Engineer: Which surface does this 87-residue minibinder cover? The target is an antibiotic biosynthesis monooxygenase from unclassified Chloroflexota, possibly one domain of it.

Target: MITLTAKLTAAEGKADAMQAALVKMIAEVQAKEPGVMQYALHSVEGQPGVFFFYEQYADDAAFAAHRTTDHMKAFGAALGDLMDGRMELTRLNYIDGVKR

Starting binder: QSSDEILKEGQFDLAAALMAEPSKTAQRVGRKLKKLAKTDLTADEVVAKFSTDDLNVMADVSAKQIKKYPVRAFMLGKAINAELSKR

Modelled complex:
Amino acid sequence: MITLTAKLTAAEGKADAMQAALVKMIAEVQAKEPGVMQYALHSVEGQPGVFFFYEQYADDAAFAAHRTTDHMKAFGAALGDLMDGRMELTRLNYIDGVKR
Amino acid sequence: QSSDEILKEGQFDLAAALMAEPSKTAQRVGRKLKKLAKTDLTADEVVAKFSTDDLNVMADVSAKQIKKYPVRAFMLGKAINAELSKR
Repeated sequence: MITLTAKLTAAEGKADAMQAALVKMIAEVQAKEPGVMQYALHSVEGQPGVFFFYEQYADDAAFAAHRTTDHMKAFGAALGDLMDGRMELTRLNYIDGVKR
Repeated sequence: QSSDEILKEGQFDLAAALMAEPSKTAQRVGRKLKKLAKTDLTADEVVAKFSTDDLNVMADVSAKQIKKYPVRAFMLGKAINAELSKR
């Protein structure tokens, strides 16, 4: 299990367009990538235009495949002027958690 | 166009952008990237050959490339940031 967070920041005035592109991406991941176990989009309180993903992948192969899908290419094509700065990825090592 | 072809084109674009930077460090990183881009290594194998400091330089320049090359700069940037996330 590969656990990641991803932070993306929309360029000024582009937050709504970025959100729409990210929601479309989520629909594609849901339909086409059974190896993506979690792909949860959040806004960040007090930080307009900042988007934060909590992501889980079955293994490294699932994560590598996710980065090269046709819907990832389409998302890249939409990003042109939408993103400010670089994407930030943080890999997390699971220790323990509440089980419901 | 296959994802491997896109990522290889992205490597050459980023190498050129790095070599055009005023920083001697960026220029050295760009020359190394150009050499590796000529091989059959995957983008993940290529980025693994760089130090953390050099990867940060690559990530910053790659982000600037997204406006000019939205697909291939974005996809290569993801490979760079994926490697950084392991460091």

Analyst: It covers a helical stretch from the target's F63 to D81, a loop bearing R86 and M87, and the strand around L89, mainly using its own helices 4 and 5. All structures and binding effects here are computed, not measured.

Engineer: In the first trial, do the replacements D44I and N56S make a better or a worse binder?

Analyst: A far worse one, by prediction. The binder's D44 forms a salt bridge with the target's R67, and N56 hydrogen-bonds to the target's R86. The variant has no reliable placement, so losing those polar links is only a plausible cause.

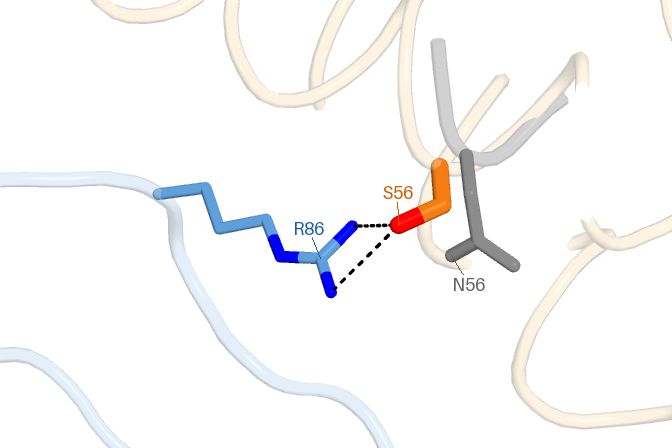
N56S beside the target's R86, with the old side chain gray, the new one orange and target residues blue. These views use one predicted model apiece and draw its polar contacts as dashes; the text goes by what most predictions agree on, which may be fewer bonds.

Engineer: Would A79L and A82M disrupt binding?

Analyst: Yes, predicted binding falls sharply. Binder position 79 only grazes the target's R67 either way. A82 rests against the target's F63 and R67, while methionine trades R67 for L89. The binder's N81 also loses its hydrogen bond to the target's M87 backbone, so the added bulk may shift helix 5.

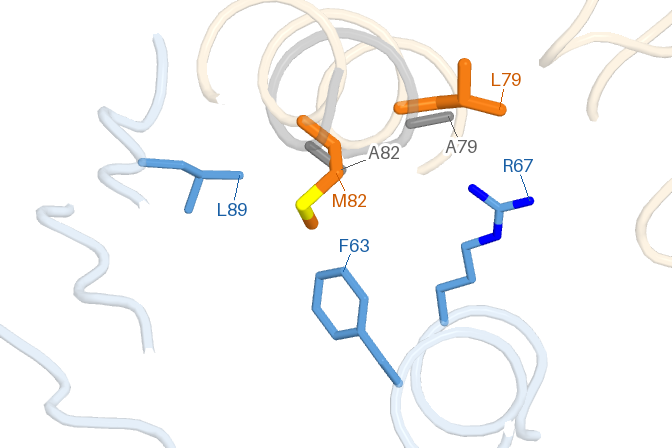
A82M and A79L with the target's F63, R67 and L89.

Engineer: Do K67H and S85Y improve recognition of the target?

Analyst: No, modelled recognition is much worse. Histidine gains a hydrogen bond to the target's D81, which lysine only brushes. Tyrosine leaves serine's partners, the target's L89 and T90, for I2, L4 and R91. Leaving that strand position may be costly, but the contacts don't settle it.

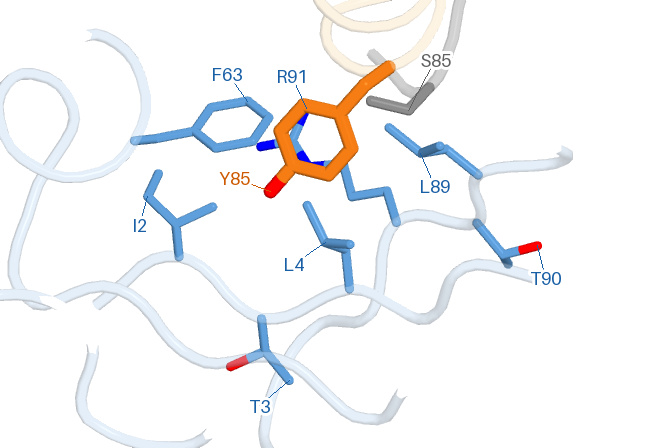
S85Y near the target's I2, L4, L89, T90 and R91.

Engineer: Is the binder better or worse with L7Q and A59V?

Analyst: Far worse, as computed. Glutamine gives up leucine's faint touch on the target's T68, and valine meets the target's R86 as alanine does. Elsewhere, the binder's F74 and S85 lose the target's M87 and T90, respectively. Branched valine may fit its helix poorly, though neither replacement is tested alone.

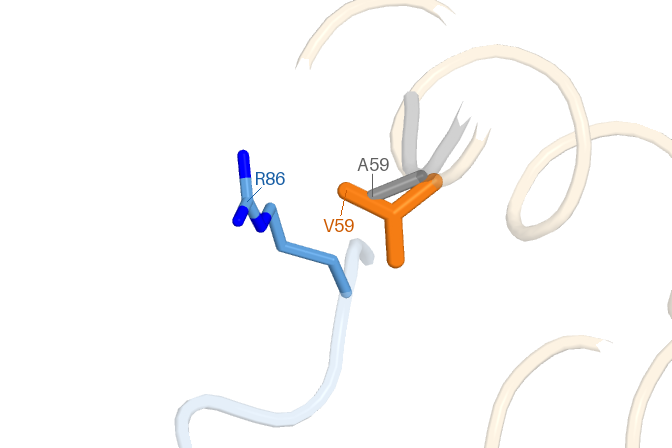
A59V against the target's R86.

Engineer: Would N56Y and P70K disrupt binding?

Analyst: Yes, severely, in the prediction. Tyrosine lies against the target's R86 without asparagine's hydrogen bonds. Proline skims the target's G76, A77 and G80, lysine only G76, and the binder's neighbouring V71 loses A77. Both lost polar pairing and a disturbed helix 5 could contribute.

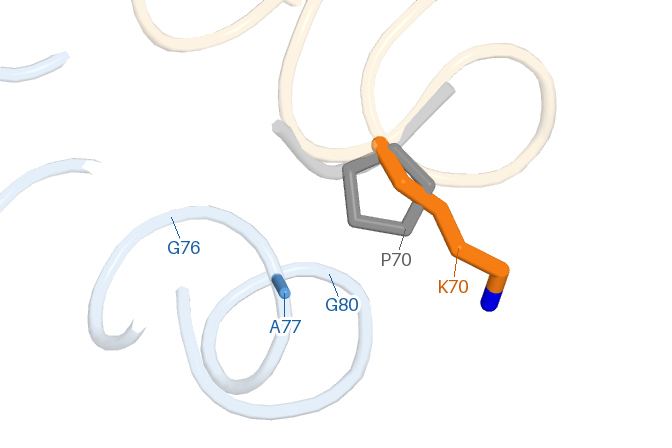
P70K near the target's G76, A77 and G80.

Engineer: Do S2T, N56L, A63M and F74M improve recognition?

Analyst: No, predicted recognition drops steeply, with no dependable arrangement of the complex. In the parent sequence, S2 grazes the target's K73, N56 and A63 meet its R86, and F74 nestles among its M72, F75, G76, L79 and M87. Leucine cannot make asparagine's hydrogen bonds, but the blame can't be apportioned.

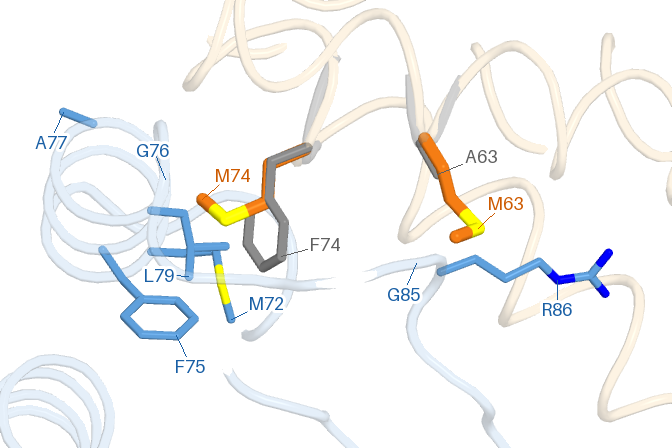
F74M and A63M laid onto the earlier design's pose, with the target's M72, F75, L79, G85 and R86.

Engineer: Do S3L and N81E make it better or worse?

Analyst: Neither; it is predicted to stay comparable. Leucine still touches the target's T68 but drops serine's hydrogen bonds to T68 and K73. Glutamate exchanges a hydrogen bond to the target's M87 backbone for a salt bridge with R86. Gains and losses may cancel.

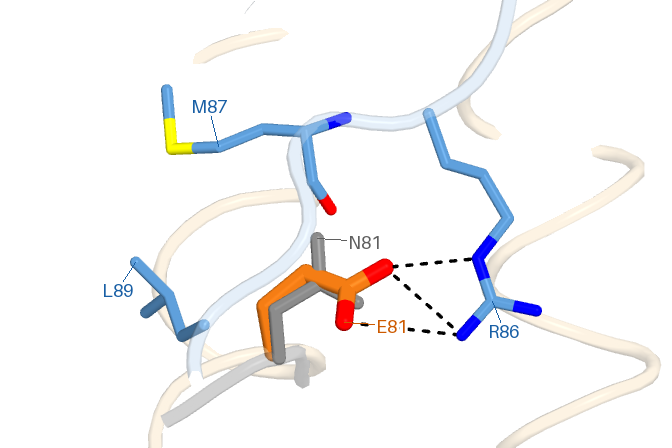
N81E with the target's R86, M87 and L89.

Engineer: Would A59G, V71Y, M75Y and L84F disrupt binding?

Analyst: Yes, the prediction is far worse and yields no trustworthy pose. In the parent sequence, V71 and M75 lie against the target's helix around K73, while A59 and, faintly, L84 meet its R86. Tyrosines might crowd that helix, and glycine might loosen the binder's helix 4.

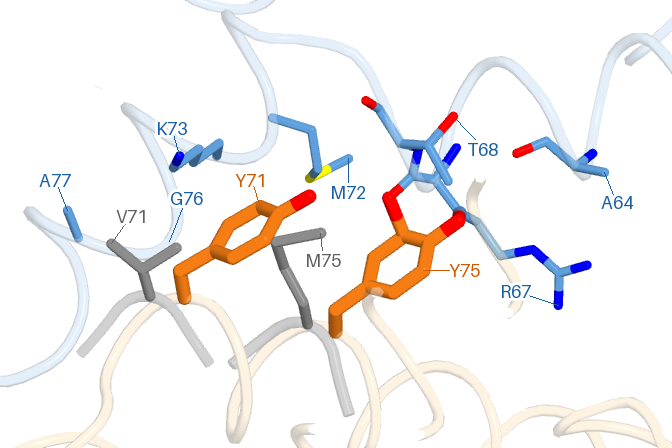
M75Y and V71Y near the target's T68, K73 and A77.

Engineer: Do N56D and I66L improve recognition?

Analyst: Yes, predicted recognition improves. Aspartate keeps the backbone hydrogen bond with the target's R86 and adds a salt bridge, its negative charge suiting arginine. Leucine settles against the target's M83, which isoleucine hardly reaches. Either could be responsible, and both enter the parent sequence.

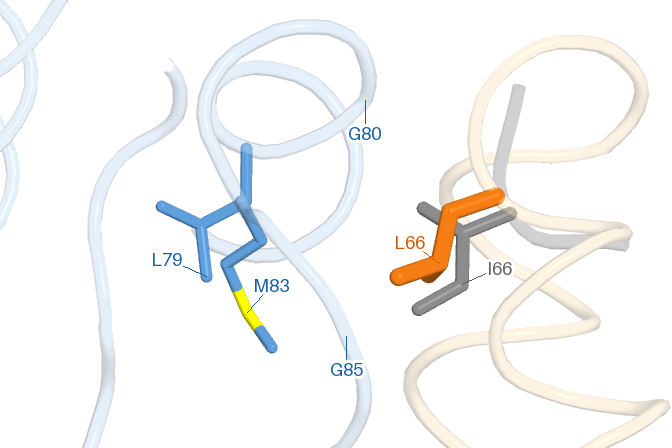
I66L with the target's L79, G80, M83 and G85.

Engineer: Do Q1R, D60E, K78F and A82I make a better or a worse binder?

Analyst: A better one, as modelled, so all four are kept. Phenylalanine retains lysine's contacts with the target's R67, M72 and M87 and adds F63 and L89. Isoleucine keeps alanine's partners, the target's F63 and R67. Filling this largely nonpolar patch may outweigh the loss of position 1's hydrogen bond to the target's K73 and position 60's salt bridge with its R86.

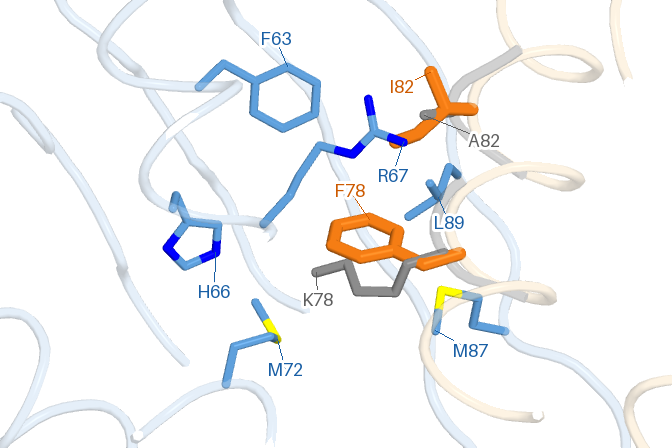
K78F and A82I among the target's F63, R67, M72, M87 and L89.

Engineer: Would R1Q and N81Q disrupt binding?

Analyst: No, they enhance predicted binding, and both carry forward. Q1 restores the backbone hydrogen bond to the target's K73. In this parent, N81 merely rests against the target's M87 and L89, whereas the longer glutamine also hydrogen-bonds to both backbones, which plausibly helps.

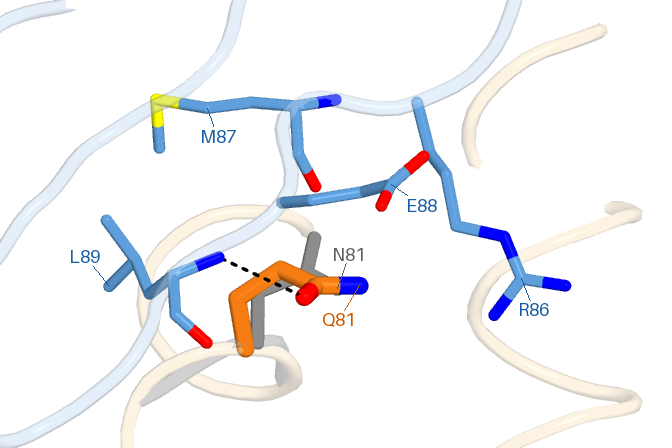
N81Q beside the target's R86, M87, E88 and L89.

Engineer: Do L84T and S85R improve recognition?

Analyst: No, computed recognition worsens greatly. Threonine loses leucine's slight touch on the target's R86. Arginine gains a hydrogen bond to the target's L89 backbone but leaves T90. The binder's D56 salt bridge and L66 contact also go, suggesting that helix 4 is displaced.

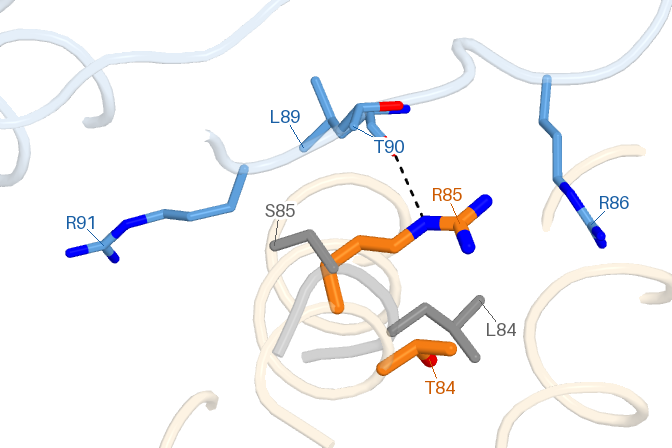
S85R and L84T with the target's R86, L89, T90 and R91.

Engineer: Is it better or worse with E60Q and F74N?

Analyst: Much worse, by prediction. Binder position 60 stays marginal to the target's R86. Asparagine keeps only the target's G76, abandoning M72, F75, L79 and M87. A small polar side chain in this greasy hollow is the likelier cause.

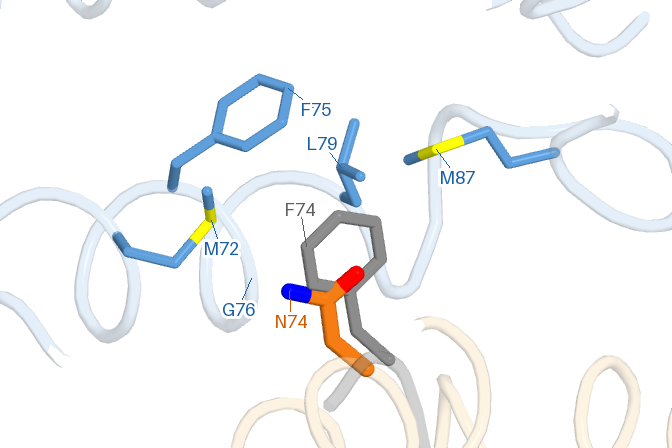
F74N among the target's M72, F75, G76, L79 and M87.

Engineer: Would E60D and F78Y disrupt binding?

Analyst: No, predicted binding looks undisturbed, and the parent sequence stays. Aspartate regains the salt bridge with the target's R86, without evident net benefit. Tyrosine keeps all of phenylalanine's partners, so the site seems to accept the hydroxyl.

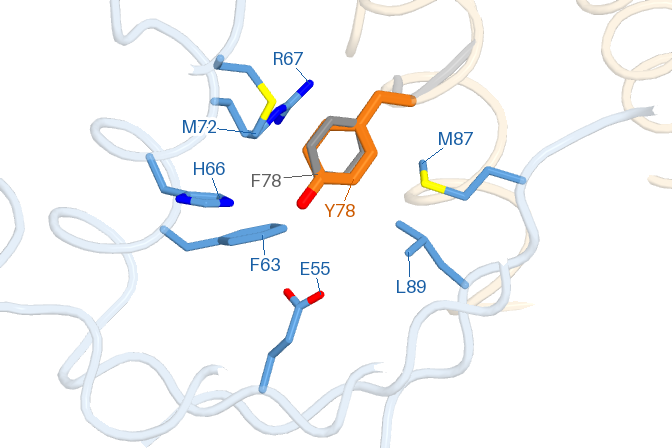
F78Y among the target's F63, R67, M72, M87 and L89.

Engineer: Do F74M and Q81E improve recognition?

Analyst: No, modelled recognition is about the same, and neither is kept. Methionine retains only the target's M72 and G76, but remains nonpolar. E81 gives up glutamine's backbone hydrogen bonds, while it and the binder's E60 form salt bridges with the target's R86, perhaps compensating. So F74M need not explain the poor result in trial 6.

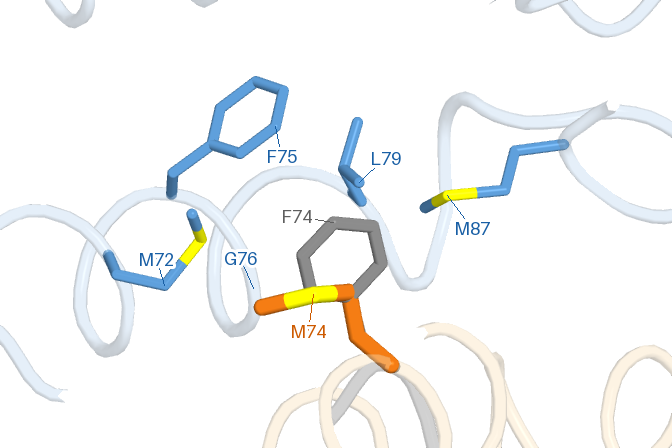
F74M with the target's M72, F75, G76, L79 and M87.

Engineer: Do A63R and F78W make it better or worse?

Analyst: Far worse, in the prediction. Arginine keeps alanine's contacts with the target's G85 and R86 but puts like charges together. Tryptophan gains the target's H66 and loses F63 and L89, while the binder's F74 loses the target's M87. Repulsion or an oversized ring could be responsible.

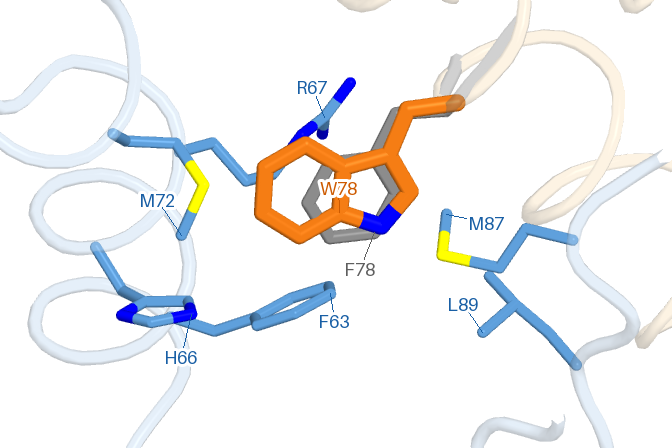
F78W near the target's F63, H66, R67, M72, M87 and L89.

Engineer: Which design comes out best overall?

Analyst: The one from trial 11, carrying N56D, D60E, I66L, K78F, N81Q and A82I. It is predicted to bind far better than the start, with a confidently modelled interface.

Final binder: QSSDEILKEGQFDLAAALMAEPSKTAQRVGRKLKKLAKTDLTADEVVAKFSTDDLDVMAEVSAKQLKKYPVRAFMLGFAIQIELSKR

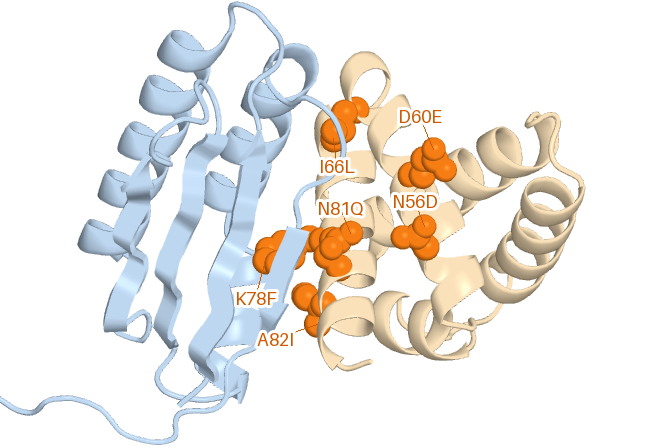
The final complex, with the target pale blue, the binder pale orange and side chains that differ from the start as orange spheres.

Engineer: What does this target want from a binder?

Analyst: The predictions favor a nonpolar face on helix 5 against the target's F63, M72, M87 and L89: phenylalanine or tyrosine at binder position 78, phenylalanine or possibly methionine at 74, and isoleucine at 82. On helix 4, they favor leucine at 66 against the target's M83.

Around that core, they favor D56 and D44 paired with the target's R86 and R67. At binder position 81, glutamine can bond to the target's backbone, or glutamate to its R86.

They disfavor variants with a small polar residue at binder position 74, tryptophan at 78, larger side chains at 59, 63, 71 or 85, or serine, leucine or tyrosine at 56. Every replacement comes with at least one other, so these preferences for individual positions remain inferences.